The chemical problem at this site was one of contrast. The target offered a greasy patch, built around an exposed phenylalanine and the aliphatic side chains of neighbouring strands, and bordered it with acidic residues and a small polar loop. A binder had to cover the oily centre while offering suitable partners to the charged and polar rim. The target was elongation factor 1-beta from Methanothrix, and the binder was a nanobody, a single antibody domain that makes most of its contacts through three loops, CDR1, CDR2 and CDR3.

Target, elongation factor 1-beta: MGDAAVRMKVMPESTDVDLEKLAEDIRKAVPSFARMHAIEQKPIAFGLKALIVVTIMDDKGGRSPDEIEEAVRKLPGVESVEVEEVGLI

Starting nanobody: QVQLQESGGGLVQAGGSLRLSCAASGTISRIIIMGWYRQAPGKERELVASIYRNGHKNYADSVKGRFTISRDNAKNTVYLQMNSLKPEDTAVYYCAVLALVPSSGGTVELYWGQGTQVTVSS

Folding the sequences together gives this model.
């Protein structure tokens, strides 16, 4: 039974975005076919930090990482979501 | 790709003023943050000022009240007005731009200018 790790870089709109609040919103937004593995803050530039989000999903369940990405992109305070890697584990 | 064109550096006496500009060109979906770093010989590169897409500005403590950052969104250009210059402002000033660029899925990238020398004589 194979799982896939989906790693996303979530850029907030500005430094005014409460990253802990956004992280919690992300945890709540992850669709039921996937599970939260980790969220870490990564400094990017200008004092802005991204959230690096890793979720786990069944690689053969007929669902797409795009569904996770879109759920996160709809959240308030999100400038962009980029899927950096999808890896079988 | 994104290219940055800096201008406005030079030699000035203490108490004087300079205005730096930096224009971003290339294939850009949007610019998120523009700003200026500086690096004096033997020192680490440090943030001087930044301006966000929404207009929020941030300044290093050492330049507050003396430097003003602004941007012209139509030209993708950032300006740094440097007043009351001091010898300790002497450094190479680098434009930096954080931009969303088209790629598979879109990518936020950091771009650097080549740097422009600012020298403040006493």
């Amino acid at each position: 039974m194979g799982d896939a790790a989906v790693r996303m870089k979530v850029m907030p709109e500005s430094t005014d975005v409460d990253l802990e609040k956004l992280a919690e919103d992300i945890r709540k937004a992850v669709p039921s076919f996937a599970r939260m593995h980790a969220i870490e803050q990564k400094p990017i530039a200008f004092g802005l930090k991204a959230l690096i989000v890793v979720t786990i999903m069944d690689d053969k369940g007929g669902r797409s990482p795009d569904e996770i990405e879109e759920a996160v992109r709809k959240l308030p305070g999100v400038e962009s979501v980029e899927v950096e890697e999808v890896g079988l584990i | 790709q994104v290219q940055l064109q800096e201008s406005g550096g030079g030699l000035v006496q203490a108490g004087g003023s300079l205005r730096l500009s930096c224009a971003a060109s290339g294939t850009i979906s949007r610019i998120i943050i523009m700003g200026w770093y500086r690096q004096a010989p033997g020192k680490e590169r440090e943030l001087v000022a930044s301006i966000y897409r929404n207009g929020h500005k941030n300044y290093a403590d050492s330049v507050k009240g003396r430097f003003t950052i602004s941007r012209d969104n139509a030209k993708n250009t950032v300006y740094l007005q440097m007043n009351s210059l001091k010898p300790e402002d002497t450094a190479v000033y680098y434009c930096a731009v954080l931009a969303l660029v088209p790629s598979s899925g879109g990518t936020v990238e950091l771009y650097w200018g080549q740097g422009t020398q600012v020298t403040v004589s006493s």

Binder residues were numbered sequentially along the chain shown. The structures were computed, and the effects on binding were plausible estimates from a structure prediction model, not measurements.

In the starting model, the target's F46 sat at the centre. Around it gathered the binder's I33 from CDR1, S50 from CDR2, A96 and L98 from CDR3, and the framework residues Y37 and L47. Y37 also made an H-bond to the backbone of F46. L98 reached the target's I44 as well, and L110 covered A45. On the acidic side, the binder's R30 formed a salt bridge with the target's E79, and T107 lay against E82. On the polar side, Y52 rested on the target's S14 and T15. This was the first template, and each variant was compared with the best design reached by that point.

The first variant carried three substitutions: I to L at position 32, I to V at position 33, and G to Q at position 105. It outperformed the template in silico and became the new template. L32 kept the contact with the target's E79. V33 stayed on F46 but gave up L48, which Y52 now covered. Q105, in CDR3, made only light contacts with E69, V81, E82 and V83, where G105 had grazed V81 alone. H56 in CDR2 gained contact with S14 and an H-bond to T15. The fuller polar contacts may have helped, but with three changes made together, none could be credited separately.

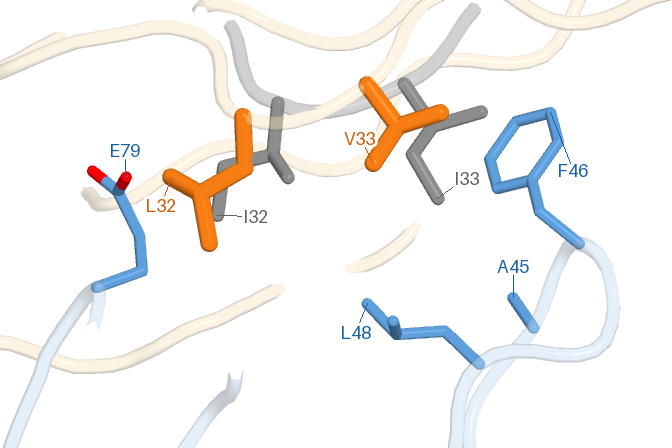
Close-up of I to V at position 33 and I to L at position 32, with the old side chains in gray, the new ones in orange, and the target's A45, F46, L48 and E79 in blue. Here and below, any dashes link polar atoms that lie close in one sampled model; a bond that most other predictions lack is treated as absent in the text.

Next came M to R at position 34, in CDR1, together with A to V at position 96, in CDR3. Predicted binding was greatly reduced, and the template stayed as it was. Both M34 and R34 only skimmed the target's F46, while A96 and V96 both lay directly against it. The H-bond from H56 to T15 disappeared. A positive charge beside a nonpolar centre may have been poorly accommodated, though the pair did not show whether R34, V96 or both were responsible.

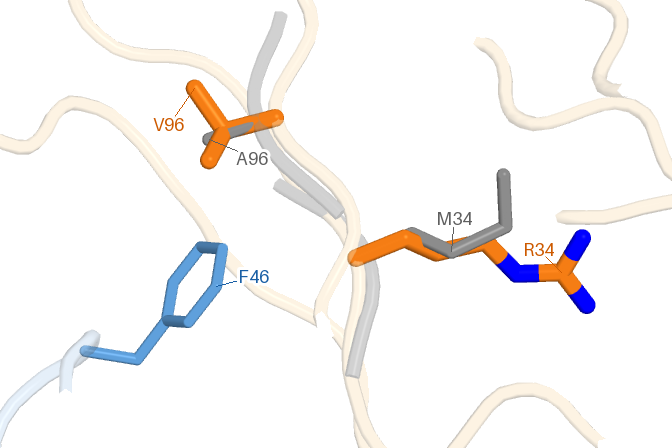
Close-up of A to V at position 96 and M to R at position 34, beside the target's F46.

The following variant combined L to A at position 32, G to V at position 35, and Y to S at position 52. It came out far behind in the prediction, so the template was kept. In the template, L32 lay on the target's E79, G35 sat at the edge of F46, and Y52 covered S14 and L48. With the three changes, the model no longer placed the binder reliably, so contacts for the new residues could not be read. Two of the substitutions removed much of a side chain that had been touching the target, which may have weakened the interface. The combination left the separate effects unresolved, including that of the added bulk at position 35.

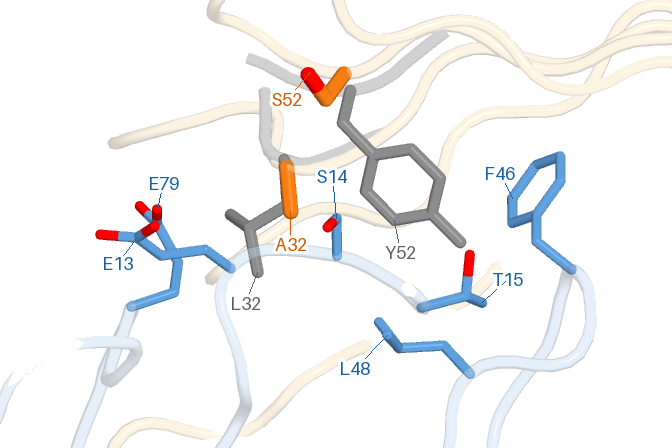
Close-up of Y to S at position 52 and L to A at position 32, laid onto the earlier design's pose near the target's E13, S14, T15, F46, L48 and E79.

Position 52 was then changed alone, Y to F. Predicted affinity rose, and F52 entered the template. The tyrosine had rested on the target's S14 and L48; the phenylalanine kept both and also touched T15. The substitution removed a hydroxyl while preserving the aromatic ring. One reading is that the ring supplied the useful contact here and the hydroxyl was not needed.

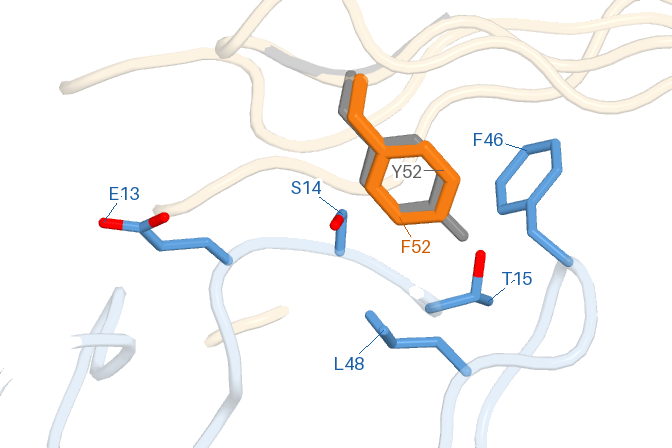
Close-up of Y to F at position 52, with the target's E13, S14, T15, F46 and L48.

In the same loop, the next variant changed R to G at position 53. Predicted binding was reduced by a large margin, and R53 remained in the template. That arginine had formed a salt bridge with the target's E79. Glycine has no side chain to replace it, and no lasting contact with the target remained at the position. Loss of the charge pairing is the likeliest explanation, although glycine can also make a loop more flexible.

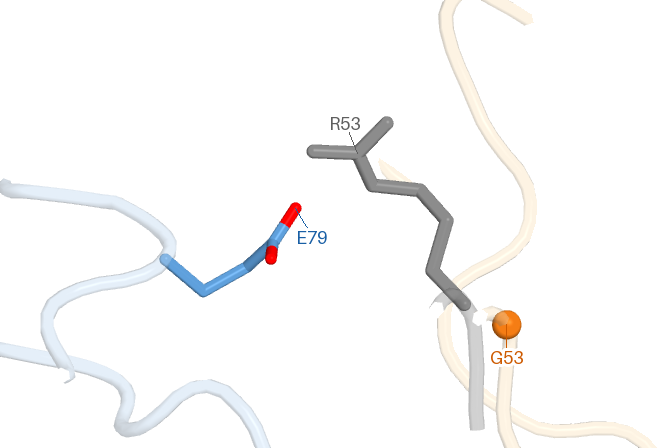
Close-up of R to G at position 53, facing the target's E79.

Attention returned to CDR1 with L to I at position 32, which restored the residue found in the starting nanobody. This variant outperformed the template in silico, and I32 was carried forward. Both side chains lay against the target's E79, so that contact alone did not separate them. Elsewhere, T107 gained an H-bond to E82. Leucine and isoleucine are similar in size but branch at different points, and the shape of isoleucine may have suited this spot better.

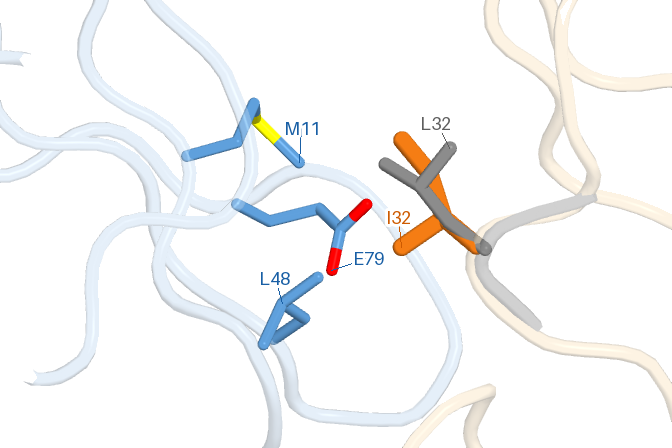
Close-up of L to I at position 32, near the target's M11, L48 and E79.

Two CDR3 substitutions followed together: P to D at position 102 and T to I at position 107. The pair came out ahead in the prediction and became part of the template. Neither P102 nor D102 held a steady contact with the target. At position 107, the threonine's H-bond to E82 was lost, and isoleucine only grazed that glutamate. In CDR2, N54 gained an H-bond to S14. The local contacts did not explain the improvement, and the two substitutions were not separated.

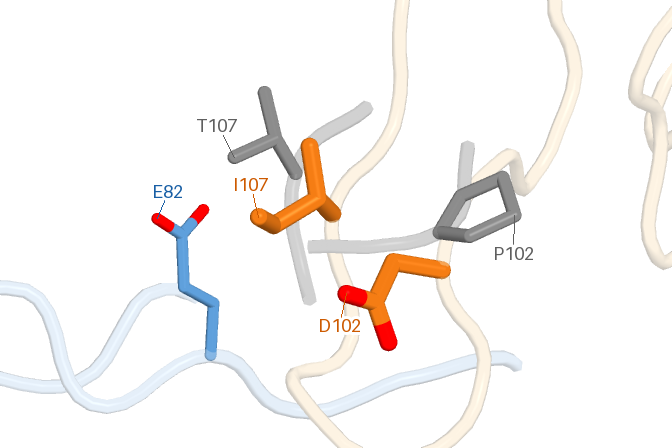
Close-up of T to I at position 107 and P to D at position 102, near the target's E82.

At the far end of CDR3, L became D at position 110. Predicted affinity fell, and the template kept its leucine. L110 had covered the target's A45, a small nonpolar residue on a strand. D110 made no lasting contact there. A charged, shorter side chain was probably a poor substitute for a greasy one against alanine.

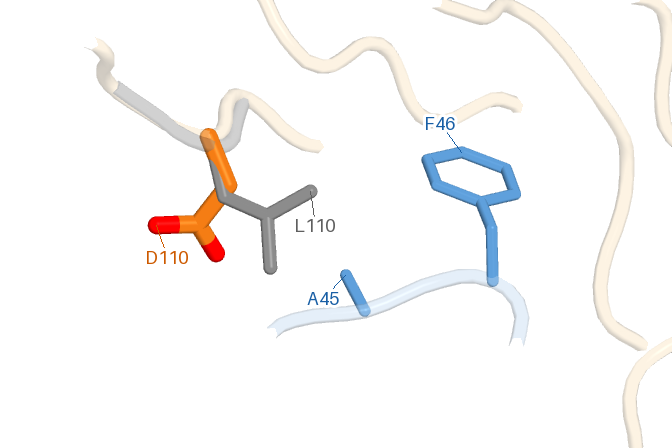
Close-up of L to D at position 110, near the target's A45 and F46.

The next variant joined S to N at position 50, in CDR2, with S to L at position 104, in CDR3. It underperformed the template in silico and was set aside. S50 and N50 both lay against the target's F46. S104 had lightly touched E69 and R73 on the target's helix, while L104 kept only a slight contact with E69. The larger side chain at position 50 may have fitted less easily beside the phenylalanine, but the contacts did not settle which substitution did the harm.

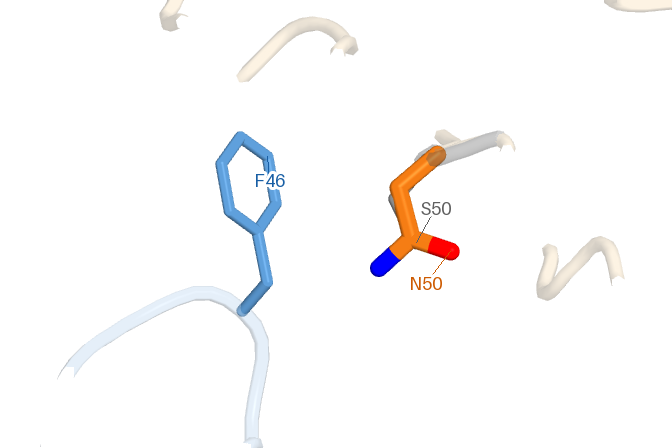
Close-up of S to N at position 50, beside the target's F46.

Two neighbours in CDR3 changed next, I to K at position 107 and V to Q at position 108. Predicted binding was reduced, and neither substitution was kept. K107 lay more fully against the target's E82 than I107 had, and Q108 lightly touched K9, M11, I44 and E82, where V108 had met only M11 and S80. The H-bond from N54 to S14 was lost. An opposite charge near E82 looked chemically reasonable, yet the pair did not improve the prediction. The local contacts offered no clear reason.

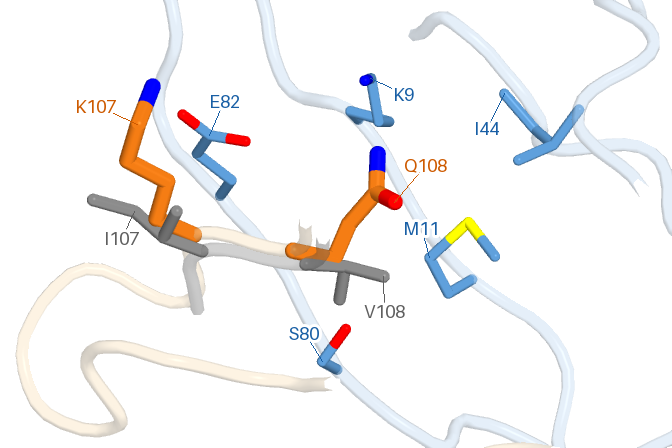
Close-up of V to Q at position 108 and I to K at position 107, with the target's K9, M11, I44, S80 and E82.

A single CDR3 substitution came next, S to T at position 104. Predicted binding was essentially unchanged, and the template retained serine. Both residues made only slight contact with the target's E69 and R73. Threonine adds a methyl group but keeps the hydroxyl, so a small effect at this lightly used position was unsurprising.

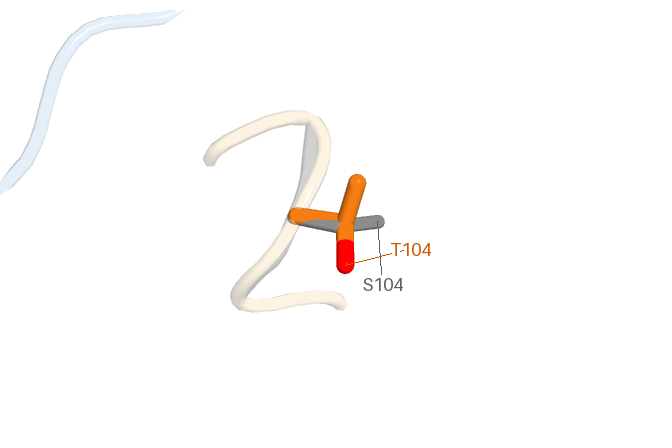
Close-up of S to T at position 104, with no target residue near enough to be drawn.

The following variant carried G to E at position 35, S to T at position 50, and N to F at position 58. It fell far behind the template in the prediction and was not adopted. G35 had skirted the target's F46, S50 had lain against it, and N58 had made an H-bond to T15. The altered complex had no dependable predicted placement, leaving the new contacts unknown. A charged glutamate near F46 may have been unfavourable, but the three changes could not be told apart.

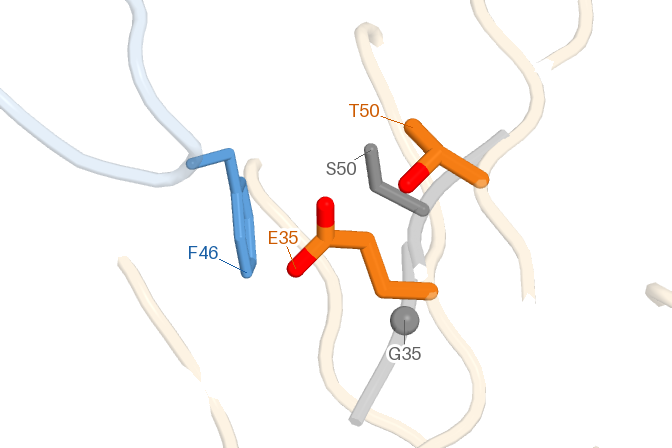
Close-up of G to E at position 35 and S to T at position 50, near the target's F46.

Position 58 was then examined alone, with N changed to G. The variant was about level with the template in silico, and the template kept N58. The asparagine's H-bond to the target's T15 was gone, and glycine made no steady contact in its place. In this prediction, that H-bond appeared dispensable, perhaps because the surrounding interface could manage without it.

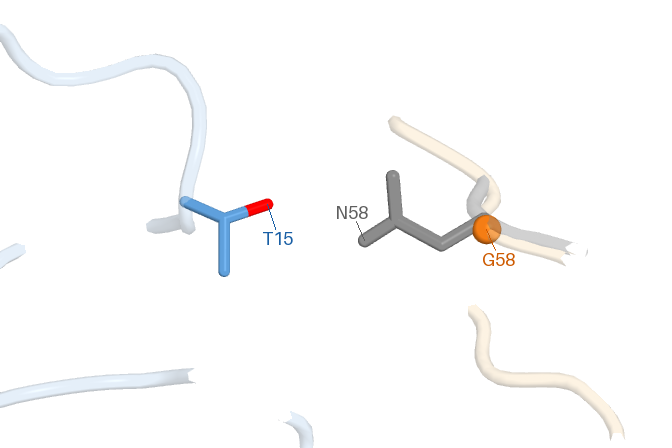
Close-up of N to G at position 58, near the target's T15.

At position 52, F was replaced by E. Predicted affinity stayed about the same, and F52 remained in the template. The phenylalanine had covered the target's S14, T15 and L48. The glutamate kept S14 and T15, lost L48, and formed H-bonds to both the side chain and the backbone of T15. R30 now also lay against E79, while H56 lost its contact with D16 and N58 its H-bond to T15. New polar contacts may have roughly offset the lost ones and the missing ring.

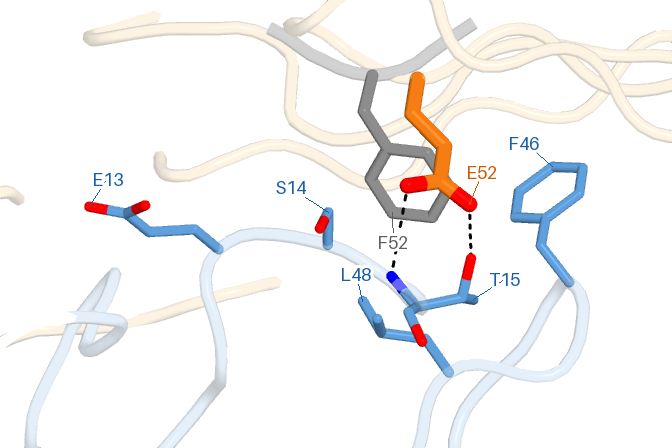
Close-up of F to E at position 52, with the target's E13, S14, T15, F46 and L48.

The next variant brought together S to I at position 50, V to R at position 97, and L to V at position 110. Predicted binding was greatly reduced, and the template did not change. I50 still lay on the target's F46, and R97 grazed it much as V97 had. V110 only skimmed A45 and F46, whereas L110 had covered A45 firmly. The backbone of G106 gained an H-bond to K9, but I32 lost E79, L47 lost F46, and N54 lost its H-bond to S14. These wider losses fitted the poor result, although no single substitution could be blamed.

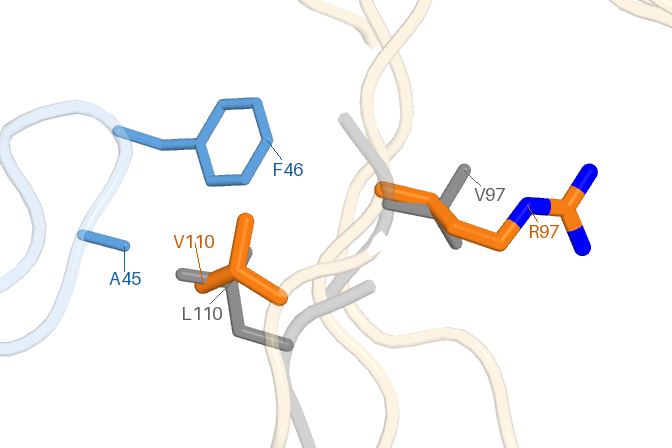
Close-up of L to V at position 110 and V to R at position 97, near the target's A45 and F46.

Position 32 was revisited with I to L, now in the template carrying the later CDR3 changes. Predicted affinity fell, and isoleucine stayed. Both residues rested on the target's E79, so the listed contact again did not distinguish them. The result agreed with the earlier reverse exchange, and side-chain shape remained a plausible reason.

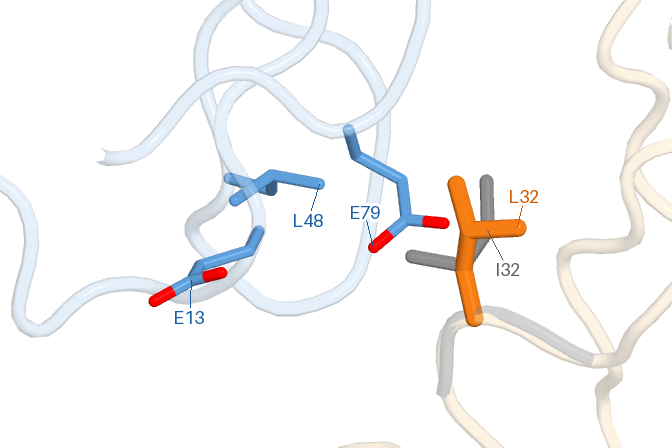
Close-up of I to L at position 32, near the target's E13, L48 and E79.

In CDR3, V became N at position 108. The variant performed much like the template in silico, and valine was retained. V108 had lightly touched the target's M11 and S80; N108 kept those slight contacts and added another with K9. With so little contact on either side of the exchange, the switch from nonpolar to polar may have had little to act on.

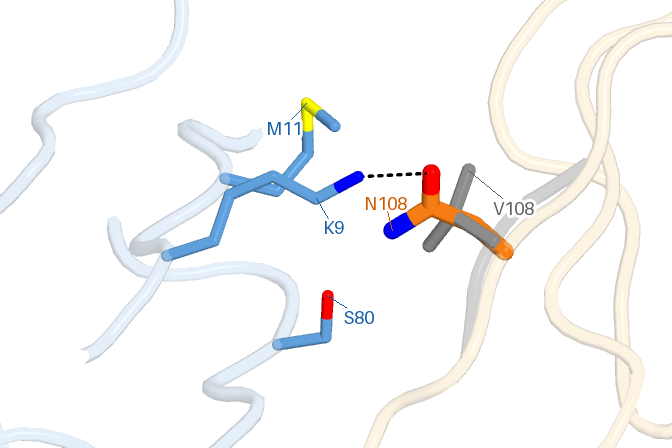
Close-up of V to N at position 108, with the target's K9, M11 and S80.

The next substitution was V to L at position 33, in CDR1. It came out far behind in the prediction, and the template kept V33. The leucine stayed on the target's F46 and also reached L48. Yet L98 no longer lay against F46, and N54 lost its H-bond to S14. The longer side chain may have crowded its surroundings, so that one added contact came at the expense of others.

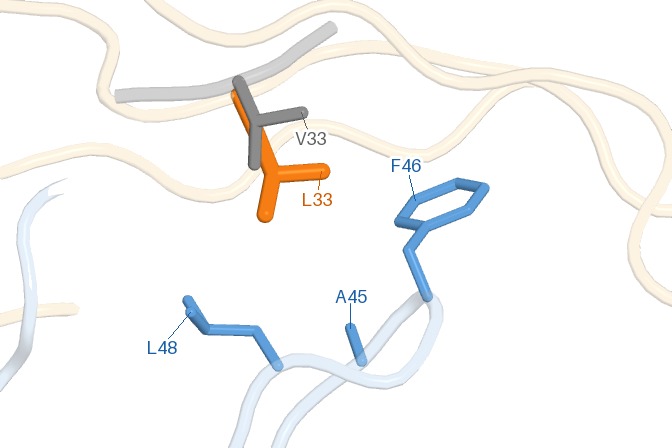
Close-up of V to L at position 33, near the target's A45, F46 and L48.

That was the final comparison. The best design overall was the template formed when D102 and I107 were added. It differed from the starting nanobody by V33, F52, D102, Q105 and I107, and its predicted binding was far better than the start's.

Final nanobody: QVQLQESGGGLVQAGGSLRLSCAASGTISRIIVMGWYRQAPGKERELVASIFRNGHKNYADSVKGRFTISRDNAKNTVYLQMNSLKPEDTAVYYCAVLALVDSSQGIVELYWGQGTQVTVSS

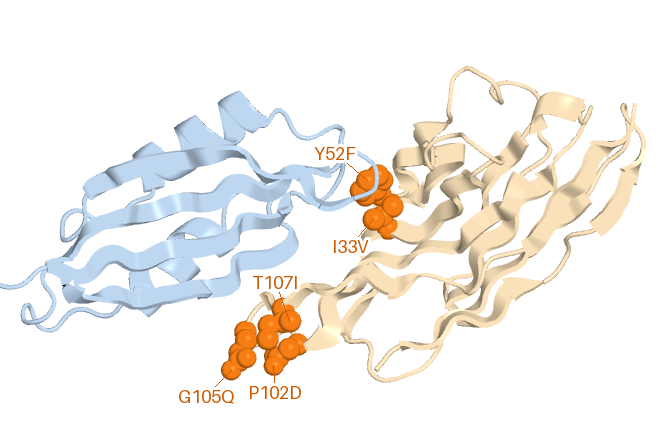
The whole final complex, with the target in pale blue, the binder in pale orange, and the side chains that differ from the start shown as orange spheres.

What the predictions favored was a nonpolar centre with a selective polar rim. Around the target's F46, the final model used V33, Y37, L47, S50, A96 and L98. Position 33 favored valine over the longer leucine. At position 50, serine was the safest choice: asparagine, threonine and isoleucine all appeared in losing combinations, though none was tested alone. Extra bulk at position 96 and charge at positions 34, 35 or 97 also deserved caution, with the same reservation.

Position 32 favored isoleucine over leucine in both direct exchanges. Position 110 called for a nonpolar side chain against A45; aspartate alone was unfavorable, and valine appeared only in a losing combination. At position 52, phenylalanine was favored over tyrosine, while glutamate was predicted to do about as well by making polar contacts with T15. Serine there was never isolated.

For the acidic rim, R53 was the clearest requirement, pairing with the target's E79. R30 made a similar salt bridge but was never varied. Positive charge was not a general remedy, since K107 beside E82 belonged to a losing pair. N54 and H56 contributed polar contacts to the loop containing S14, T15 and D16, but they were not tested directly. The H-bond from N58 appeared optional, and positions 104 and 108 tolerated the small single changes tried. The predictions therefore favored keeping the compact nonpolar centre and R53 intact, and judging each added contact by what happened to the rest of the interface.